# Minibinder variants against a transthyretin-like protein

The target was a transthyretin/hydroxyisourate hydrolase domain-containing protein from Panagrolaimidae.

Target sequence: MSKLVFIFALVFLSSVDSFNQQSVGARGRLMCGSTPAANTNVKLWNKNTLRPDDQLASVQTDSQGNFQISGGEGSIFSMDVHLKIYTSCGRWLPCDRKLDFTIPSQYVTRTSSVQNWFDLGTINLELKTKNEDTSCINRRKRFIEMV

Starting minibinder, 94 residues: SKEELREEIETKAIMSIIAILIIIRDNPGPKMAEAKAILERLIELLEQPPTPEVLRQIEAAMSELEKYRDLIDPKMFKQLMSFLEVYLELARQQ

A model of the two together, with the target as the first chain:
Amino acid sequence: MSKLVFIFALVFLSSVDSFNQQSVGARGRLMCGSTPAANTNVKLWNKNTLRPDDQLASVQTDSQGNFQISGGEGSIFSMDVHLKIYTSCGRWLPCDRKLDFTIPSQYVTRTSSVQNWFDLGTINLELKTKNEDTSCINRRKRFIEMV
Amino acid sequence: SKEELREEIETKAIMSIIAILIIIRDNPGPKMAEAKAILERLIELLEQPPTPEVLRQIEAAMSELEKYRDLIDPKMFKQLMSFLEVYLELARQQ
């Protein structure tokens, strides 16, 4: 009796680990005005409540500004996933900008592979600077055109 | 500085709006189209100088958006509204 219960618990624990796997993926194309934003750092983070945040993945955009990034983690807690883009497009050094997208929970699935990509489409990172002001905080913003 | 903080919050609000617009693109419908229009107007307003008139229009758009809360990821909606409230607070201290 006790040996059977122990074996059942071991099998059950193993199955729970597989069931707890979570996956998330994001993709898109980054532009800086009319020029592709190549070699731009893009990272996925899981923000944790009970322990330090985890970097799930890190890539750079290609020569055309494209990226595809995915990652995952096994946990009974749902991931709080952030896509972070580290860009200097349209800014003076050291005024690098970190853009932070919270990925909606519908794109995080309890699967071993990505099932529903968070596809940003094409995003233009360019912010126009006012001629009178060279501060990095006074630059104009551009937003995505949804086609 | 206070202006730097306002700019940072504005950027966070815009990123939240873009993420919600992606949800809407992936789950279209007539009520989602109404929410989309409000979100696009919020981006336009956030890009303008924060005059009292612009801030009032942002508040009005926030009230309109509340009608669609149940259609939007609760975390994303709460986050966006929080960023907009902080933006209004910072802009009015000028």
């Amino acid at each position: 009796m006790s040996k059977l219960v122990f074996i059942f618990a071991l099998v059950f624990l193993s199955s729970v680990d597989s069931f707890n796997q979570q996956s998330v993926g994001a993709r898109g194309r980054l532009m800086c005005g009319s020029t592709p934003a190549a070699n731009t750092n893009v990272k996925l983070w899981n923000k944790n409540t009970l322990r330090p945040d985890d970097q799930l993945a890190s890539v750079q955009t290609d020569s055309q500004g494209n990226f595809q990034i995915s990652g995952g983690e096994g946990s009974i807690f749902s991931m709080d996933v952030h896509l972070k883009i580290y860009t200097s497009c349209g800014r003076w050094l050291p005024c690098d900008r970190k853009l932070d997208f919270t990925i909606p929970s519908q794109y995080v699935t309890r699967t071993s592979s990505v099932q529903n990509w968070f596809d940003l489409g094409t995003i233009n990172l360019e912010l126009k600077t006012k001629n009178e002001d060279t501060s990095c905080i006074n630059r104009r913003k551009r937003f995505i055109e949804m086609v | 500085s206070k202006e730097e903080l306002r700019e940072e919050i504005e950027t966070k609000a815009i990123m939240s709006i873009i993420a919600i617009l992606i949800i809407i693109r992936d789950n279209p419908g007539p009520k989602m189209a109404e929410a989309k229009a409000i979100l696009e107007r919020l981006i336009e307003l956030l890009e303008q100088p924060p005059t009292p008139e612009v801030l009032r229009q942002i508040e009005a758009a926030m009230s309109e958006l509340e009608k669609y809360r149940d259609l939007i990821d609760p975390k994303m909606f709460k986050q966006l509204m929080s960023f907009l409230e902080v933006y209004l607070e910072l802009a009015r201290q000028q």

However plausible they look, the structures and binding effects described here were all computed rather than measured.

## 1. Met15Gln

Once Met15Gln was in the binder, predicted affinity was far lower. Met15, on helix 1, had rested against the target's Leu99, Asp100 and Phe101, whereas the variant had no reliable modelled placement. A polar amide probably suited the greasy leucine and phenylalanine poorly. The starting design remained the template, the best design so far and the base for the next mutation.

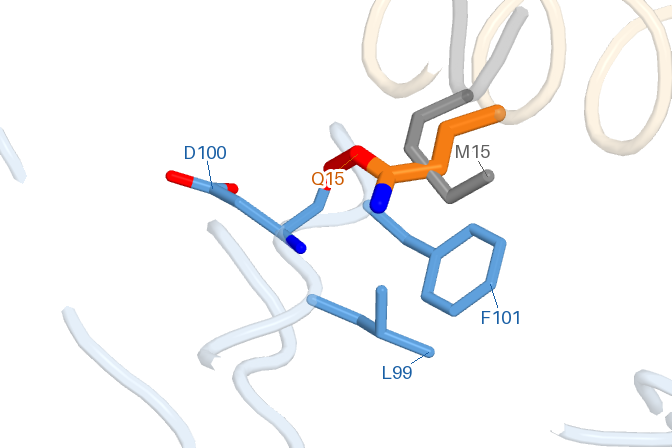
Met15Gln, with the old side chain in gray, the new one in orange, and target residues Leu99, Asp100 and Phe101 in blue. These views use one predicted model apiece and draw its polar contacts as dashes; the description keeps to bonds found in a majority of the models.

## 2. Arg25Ile

Benchmarked against the template, the Arg25Ile variant ranked far lower for predicted binding. Arg25, on binder helix 1, had hydrogen-bonded to the backbone of target Asp119. Isoleucine's side chain cannot make that bond, which may explain why no convincing complex emerged. Arginine stayed.

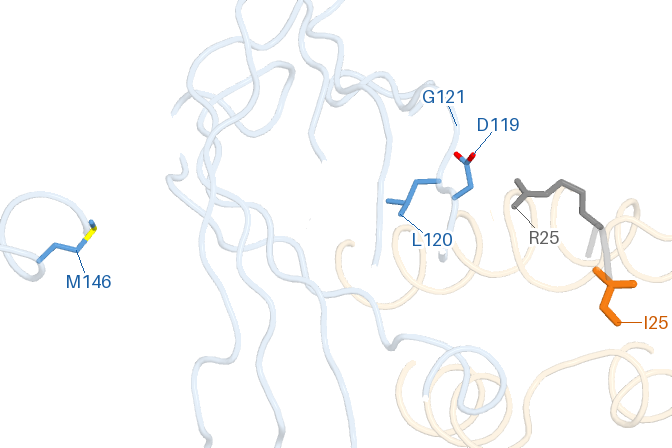
Arg25Ile beside target Asp119, Leu120, Gly121 and Met146.

## 3. Glu7Val

Glu7Val went down as a predicted improvement on the template and was carried forward. Neither glutamate nor valine at this helix 1 position made lasting contact with the target, so the contacts did not explain the gain.

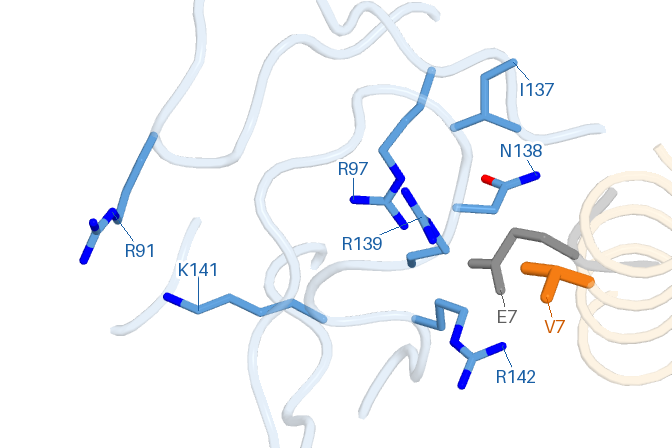
Glu7Val with target residues including Arg91, Arg97, Ile137 and Arg142.

## 4. Ala19Gln

When it came to Ala19Gln, predicted binding got much worse. Ala19, on binder helix 1, had only grazed the target's Thr102, Pro104 and Phe118, and the variant's position on the target was uncertain. Space that accommodated a methyl group may have been too tight for a longer, polar side chain. Alanine was retained.

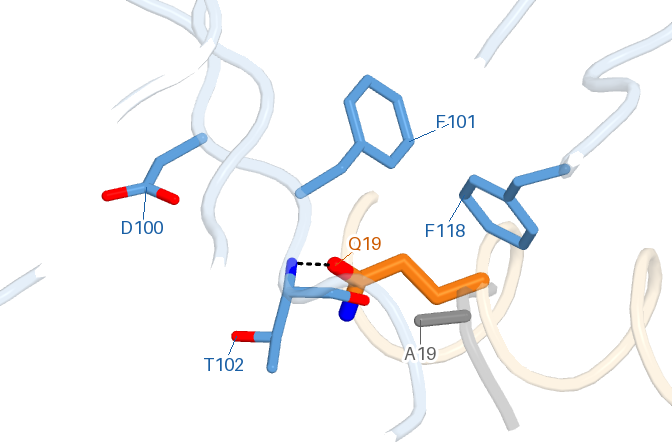
Ala19Gln near target Asp100, Phe101, Thr102 and Phe118.

## 5. Glu40Arg

With Glu40Arg in the sequence, expected affinity fell sharply, and the mutation was dropped. Neither residue at this helix 2 site steadily touched the target, yet the binder shifted. Its Ile18 traded target Phe101 for Leu127, its Ile22 lost target Phe118, and its Ile23 lost target Gln106. That disrupted packing may account for the decline, though the contacts did not reveal how the charge reversal led to it.

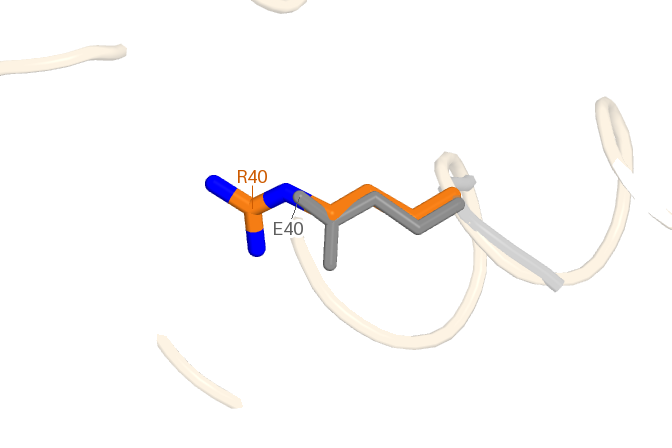
Glu40Arg, with the old binder laid onto the new pose and no target residue close enough to draw.

## 6. Ile22Val

Compared with the template, Ile22Val ranked higher for predicted binding. Valine, one carbon smaller, preserved this helix 1 position's contacts with target Phe118 and Leu120. The binder also moved, its Arg25 now nestling against target Asp119 and its Asp26 against target Tyr107. Trimming the side chain while keeping it hydrophobic may have let the helix sit more snugly. This variant became the template.

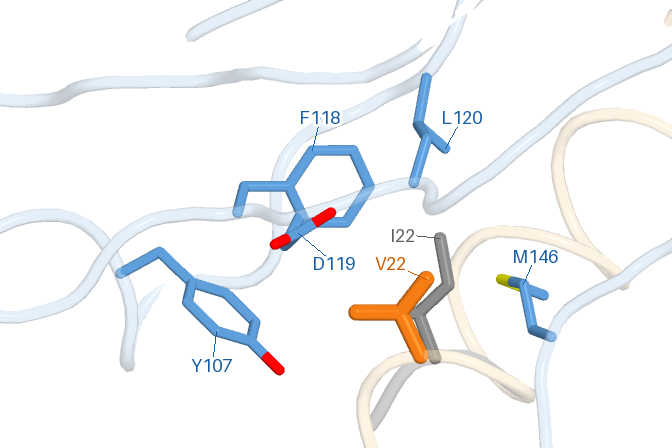
Ile22Val among target Tyr107, Phe118, Asp119, Leu120 and Met146.

## 7. Arg25Tyr

Arg25Tyr registered as a large predicted regression from the template. The binder's arginine had both leaned on target Asp119 and bonded to its backbone; with tyrosine, no dependable arrangement was found. Tyrosine can donate a hydrogen bond, unlike isoleucine, so the site seemed to prefer arginine's flexible reach or positive charge. The template was unchanged.

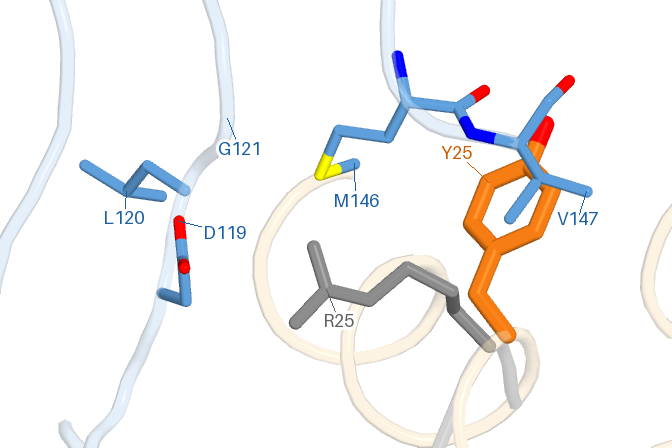
The Arg25Tyr variant laid onto the earlier design's pose, near target Asp119, Leu120 and Gly121.

## 8. Ile18Arg

As for Ile18Arg, modelled binding became far weaker. Ile18, on binder helix 1, had lain against the target's Phe101 and Ile144, and the variant could not be placed with confidence. Burying a long, charged side chain among those nonpolar partners was probably costly. The mutation was discarded.

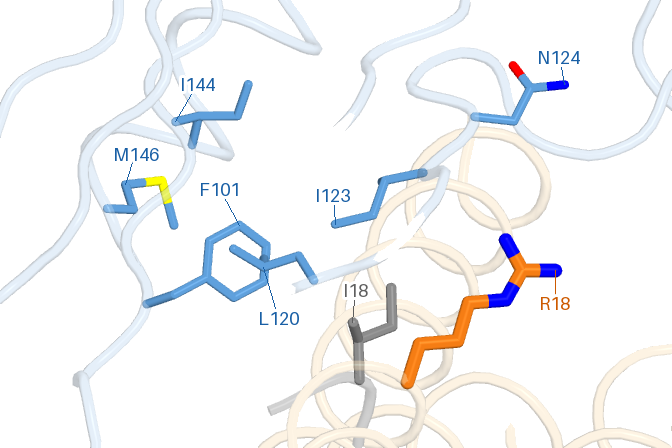
Ile18Arg with target residues including Phe101, Leu120, Ile123 and Ile144.

## 9. Met76Glu

Once Met76Glu was introduced, predicted affinity dropped steeply. Met76, on binder helix 4, had covered target Thr102 and Pro104, but glutamate kept only the proline contact. The binder's Asp73 also lost its hydrogen bond to the backbone of target Ser105. A carboxylate was likely a poor substitute for methionine's nonpolar surface, and Met76 stayed.

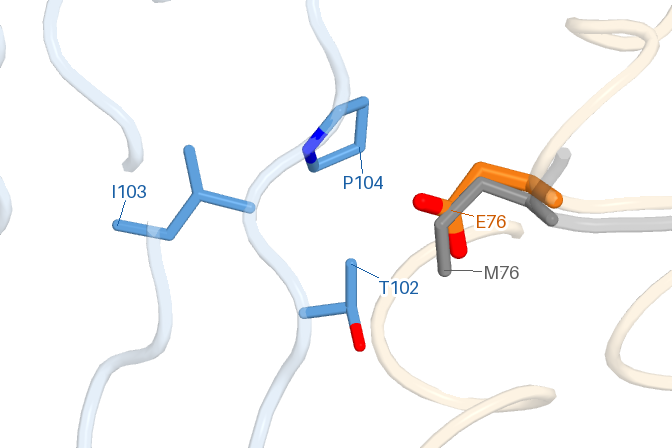
Met76Glu alongside target Thr102, Ile103 and Pro104.

## 10. Ile18Trp

Set against the template, Ile18Trp ranked far lower for computed binding and was not kept. Isoleucine's fit with target Phe101 and Ile144 gave way to an uncertain complex. Tryptophan is largely hydrophobic but, like arginine, much bigger than isoleucine, suggesting that room at this position was limited.

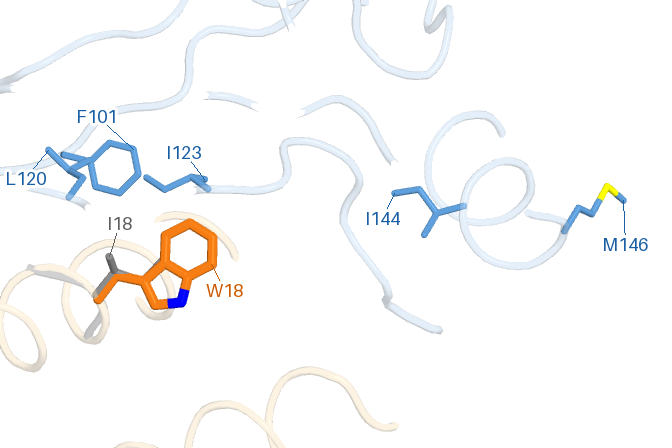
Ile18Trp near target Phe101, Leu120, Ile123, Ile144 and Met146.

## 11. Met15Leu

Met15Leu counted as a predicted step up from the template and was adopted. Leucine held the same target partners as methionine: Leu99, Asp100 and Phe101. Elsewhere, binder Lys75 gained a hydrogen bond to the backbone of target Ile103. Leucine is nonpolar, unlike glutamine, and less flexible than methionine, so it may have filled this patch with less loss of freedom.

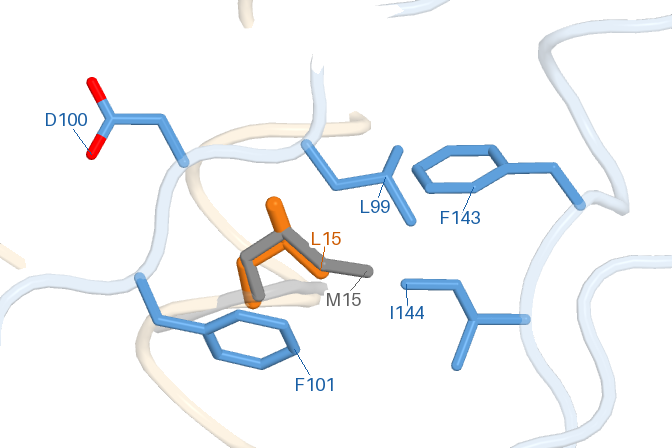
Met15Leu beside target Leu99, Asp100, Phe101, Phe143 and Ile144.

## 12. Asp73Pro

In the case of Asp73Pro, predicted binding got far worse. From a binder loop, Asp73 had touched target Pro104 and hydrogen-bonded to both the backbone and side chain of target Ser105. Proline made no persistent contact, and binder Lys75 lost its bond to target Ile103. Proline lacks the carboxylate and may also have reshaped the loop. Aspartate remained.

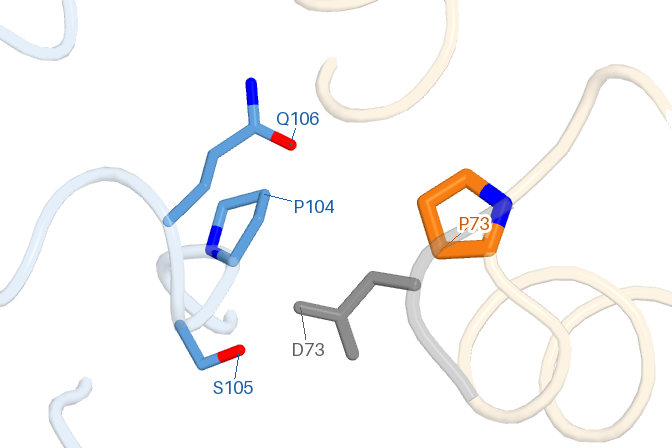
Asp73Pro next to target Pro104, Ser105 and Gln106.

## 13. Glu3Tyr

With Glu3Tyr in place, expected affinity was about the same. Glu3, near the start of binder helix 1, had no consistent target partner, while tyrosine formed a hydrogen bond to target Glu132. A bond at the interface's edge may have offered little over bonding to water. The template kept glutamate.

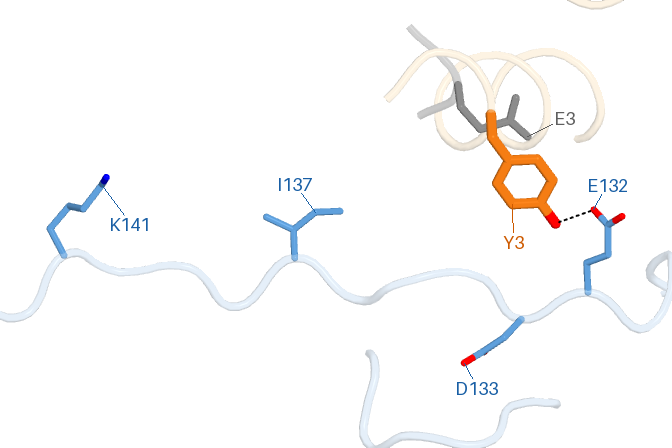
Glu3Tyr with target Glu132, Asp133, Ile137 and Lys141.

## 14. Lys75Tyr

Relative to the template, Lys75Tyr ranked lower for predicted binding. Lys75, on binder helix 4, had formed a salt bridge with the target's Asp80, rested on its Thr102 and bonded to its Ile103 backbone. Tyrosine retained only the Thr102 contact, suggesting that a ring could not replace lysine's charged tip. Lysine stayed.

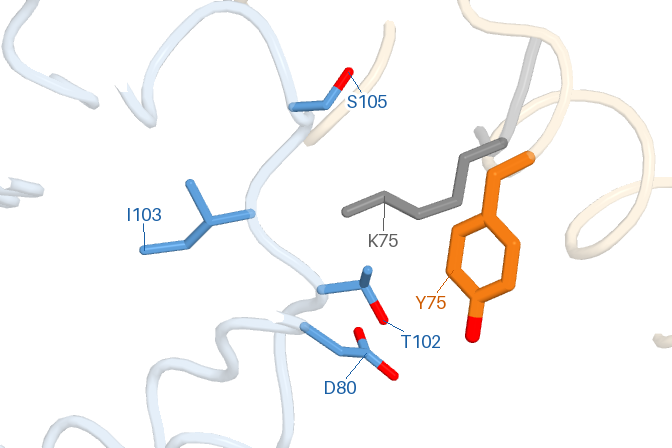
Lys75Tyr near target Asp80, Thr102, Ile103 and Ser105.

## 15. Leu15His

Leu15His came in as a large predicted step back from the template and was set aside. Leucine had fitted against target Leu99, Asp100 and Phe101, but histidine yielded no trustworthy binding geometry. As with glutamine, a polar side chain appeared ill-suited to this mostly hydrophobic patch.

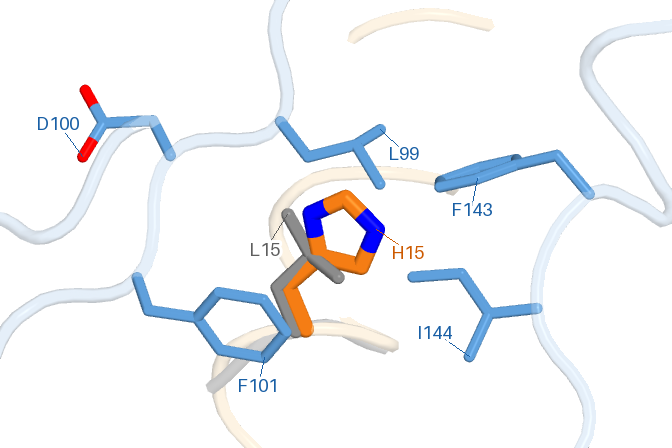
The Leu15His variant laid onto the earlier design's pose, beside target Leu99, Asp100 and Phe101.

## What the predictions favored

The best design carried Glu7Val + Met15Leu + Ile22Val and ranked far above the start for predicted binding, with a confidently modelled interface.

Final sequence: SKEELRVEIETKAILSIIAILVIIRDNPGPKMAEAKAILERLIELLEQPPTPEVLRQIEAAMSELEKYRDLIDPKMFKQLMSFLEVYLELARQQ

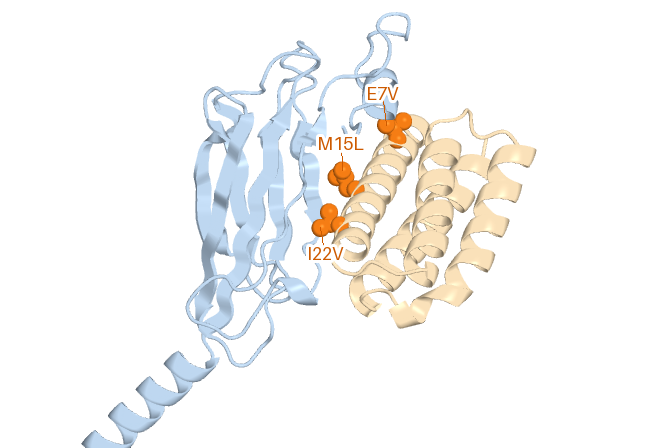
The whole final complex, with the target in pale blue, the binder in pale orange, and the side chains changed from the start as orange spheres.

The predictions favored modestly sized hydrophobic side chains along binder helix 1: Leu15 against target Leu99 through Phe101, Ile18 against target Phe101, Ala19 against target Phe118, and Val22 against target Phe118 and Leu120. The binder's Ile23 and Met76 extended this nonpolar surface to target Pro104.

Around that core, they favored specific polar partners on the binder: Arg25 for the target's Asp119 backbone, Asp73 for its Ser105, and Lys75 for its Asp80 and Ile103 backbone. Binder Asp26 and Gln79 hydrogen-bonded to target Tyr107 and Thr102, respectively, although, like Ile23, they were never varied.

The changes to avoid in the binder, by these predictions, were polar residues at 15, extra bulk at 18, a long polar side chain at 19, negative charge at 76, arginine at 40, and substitutions that removed the polar contacts at 25, 73 or 75.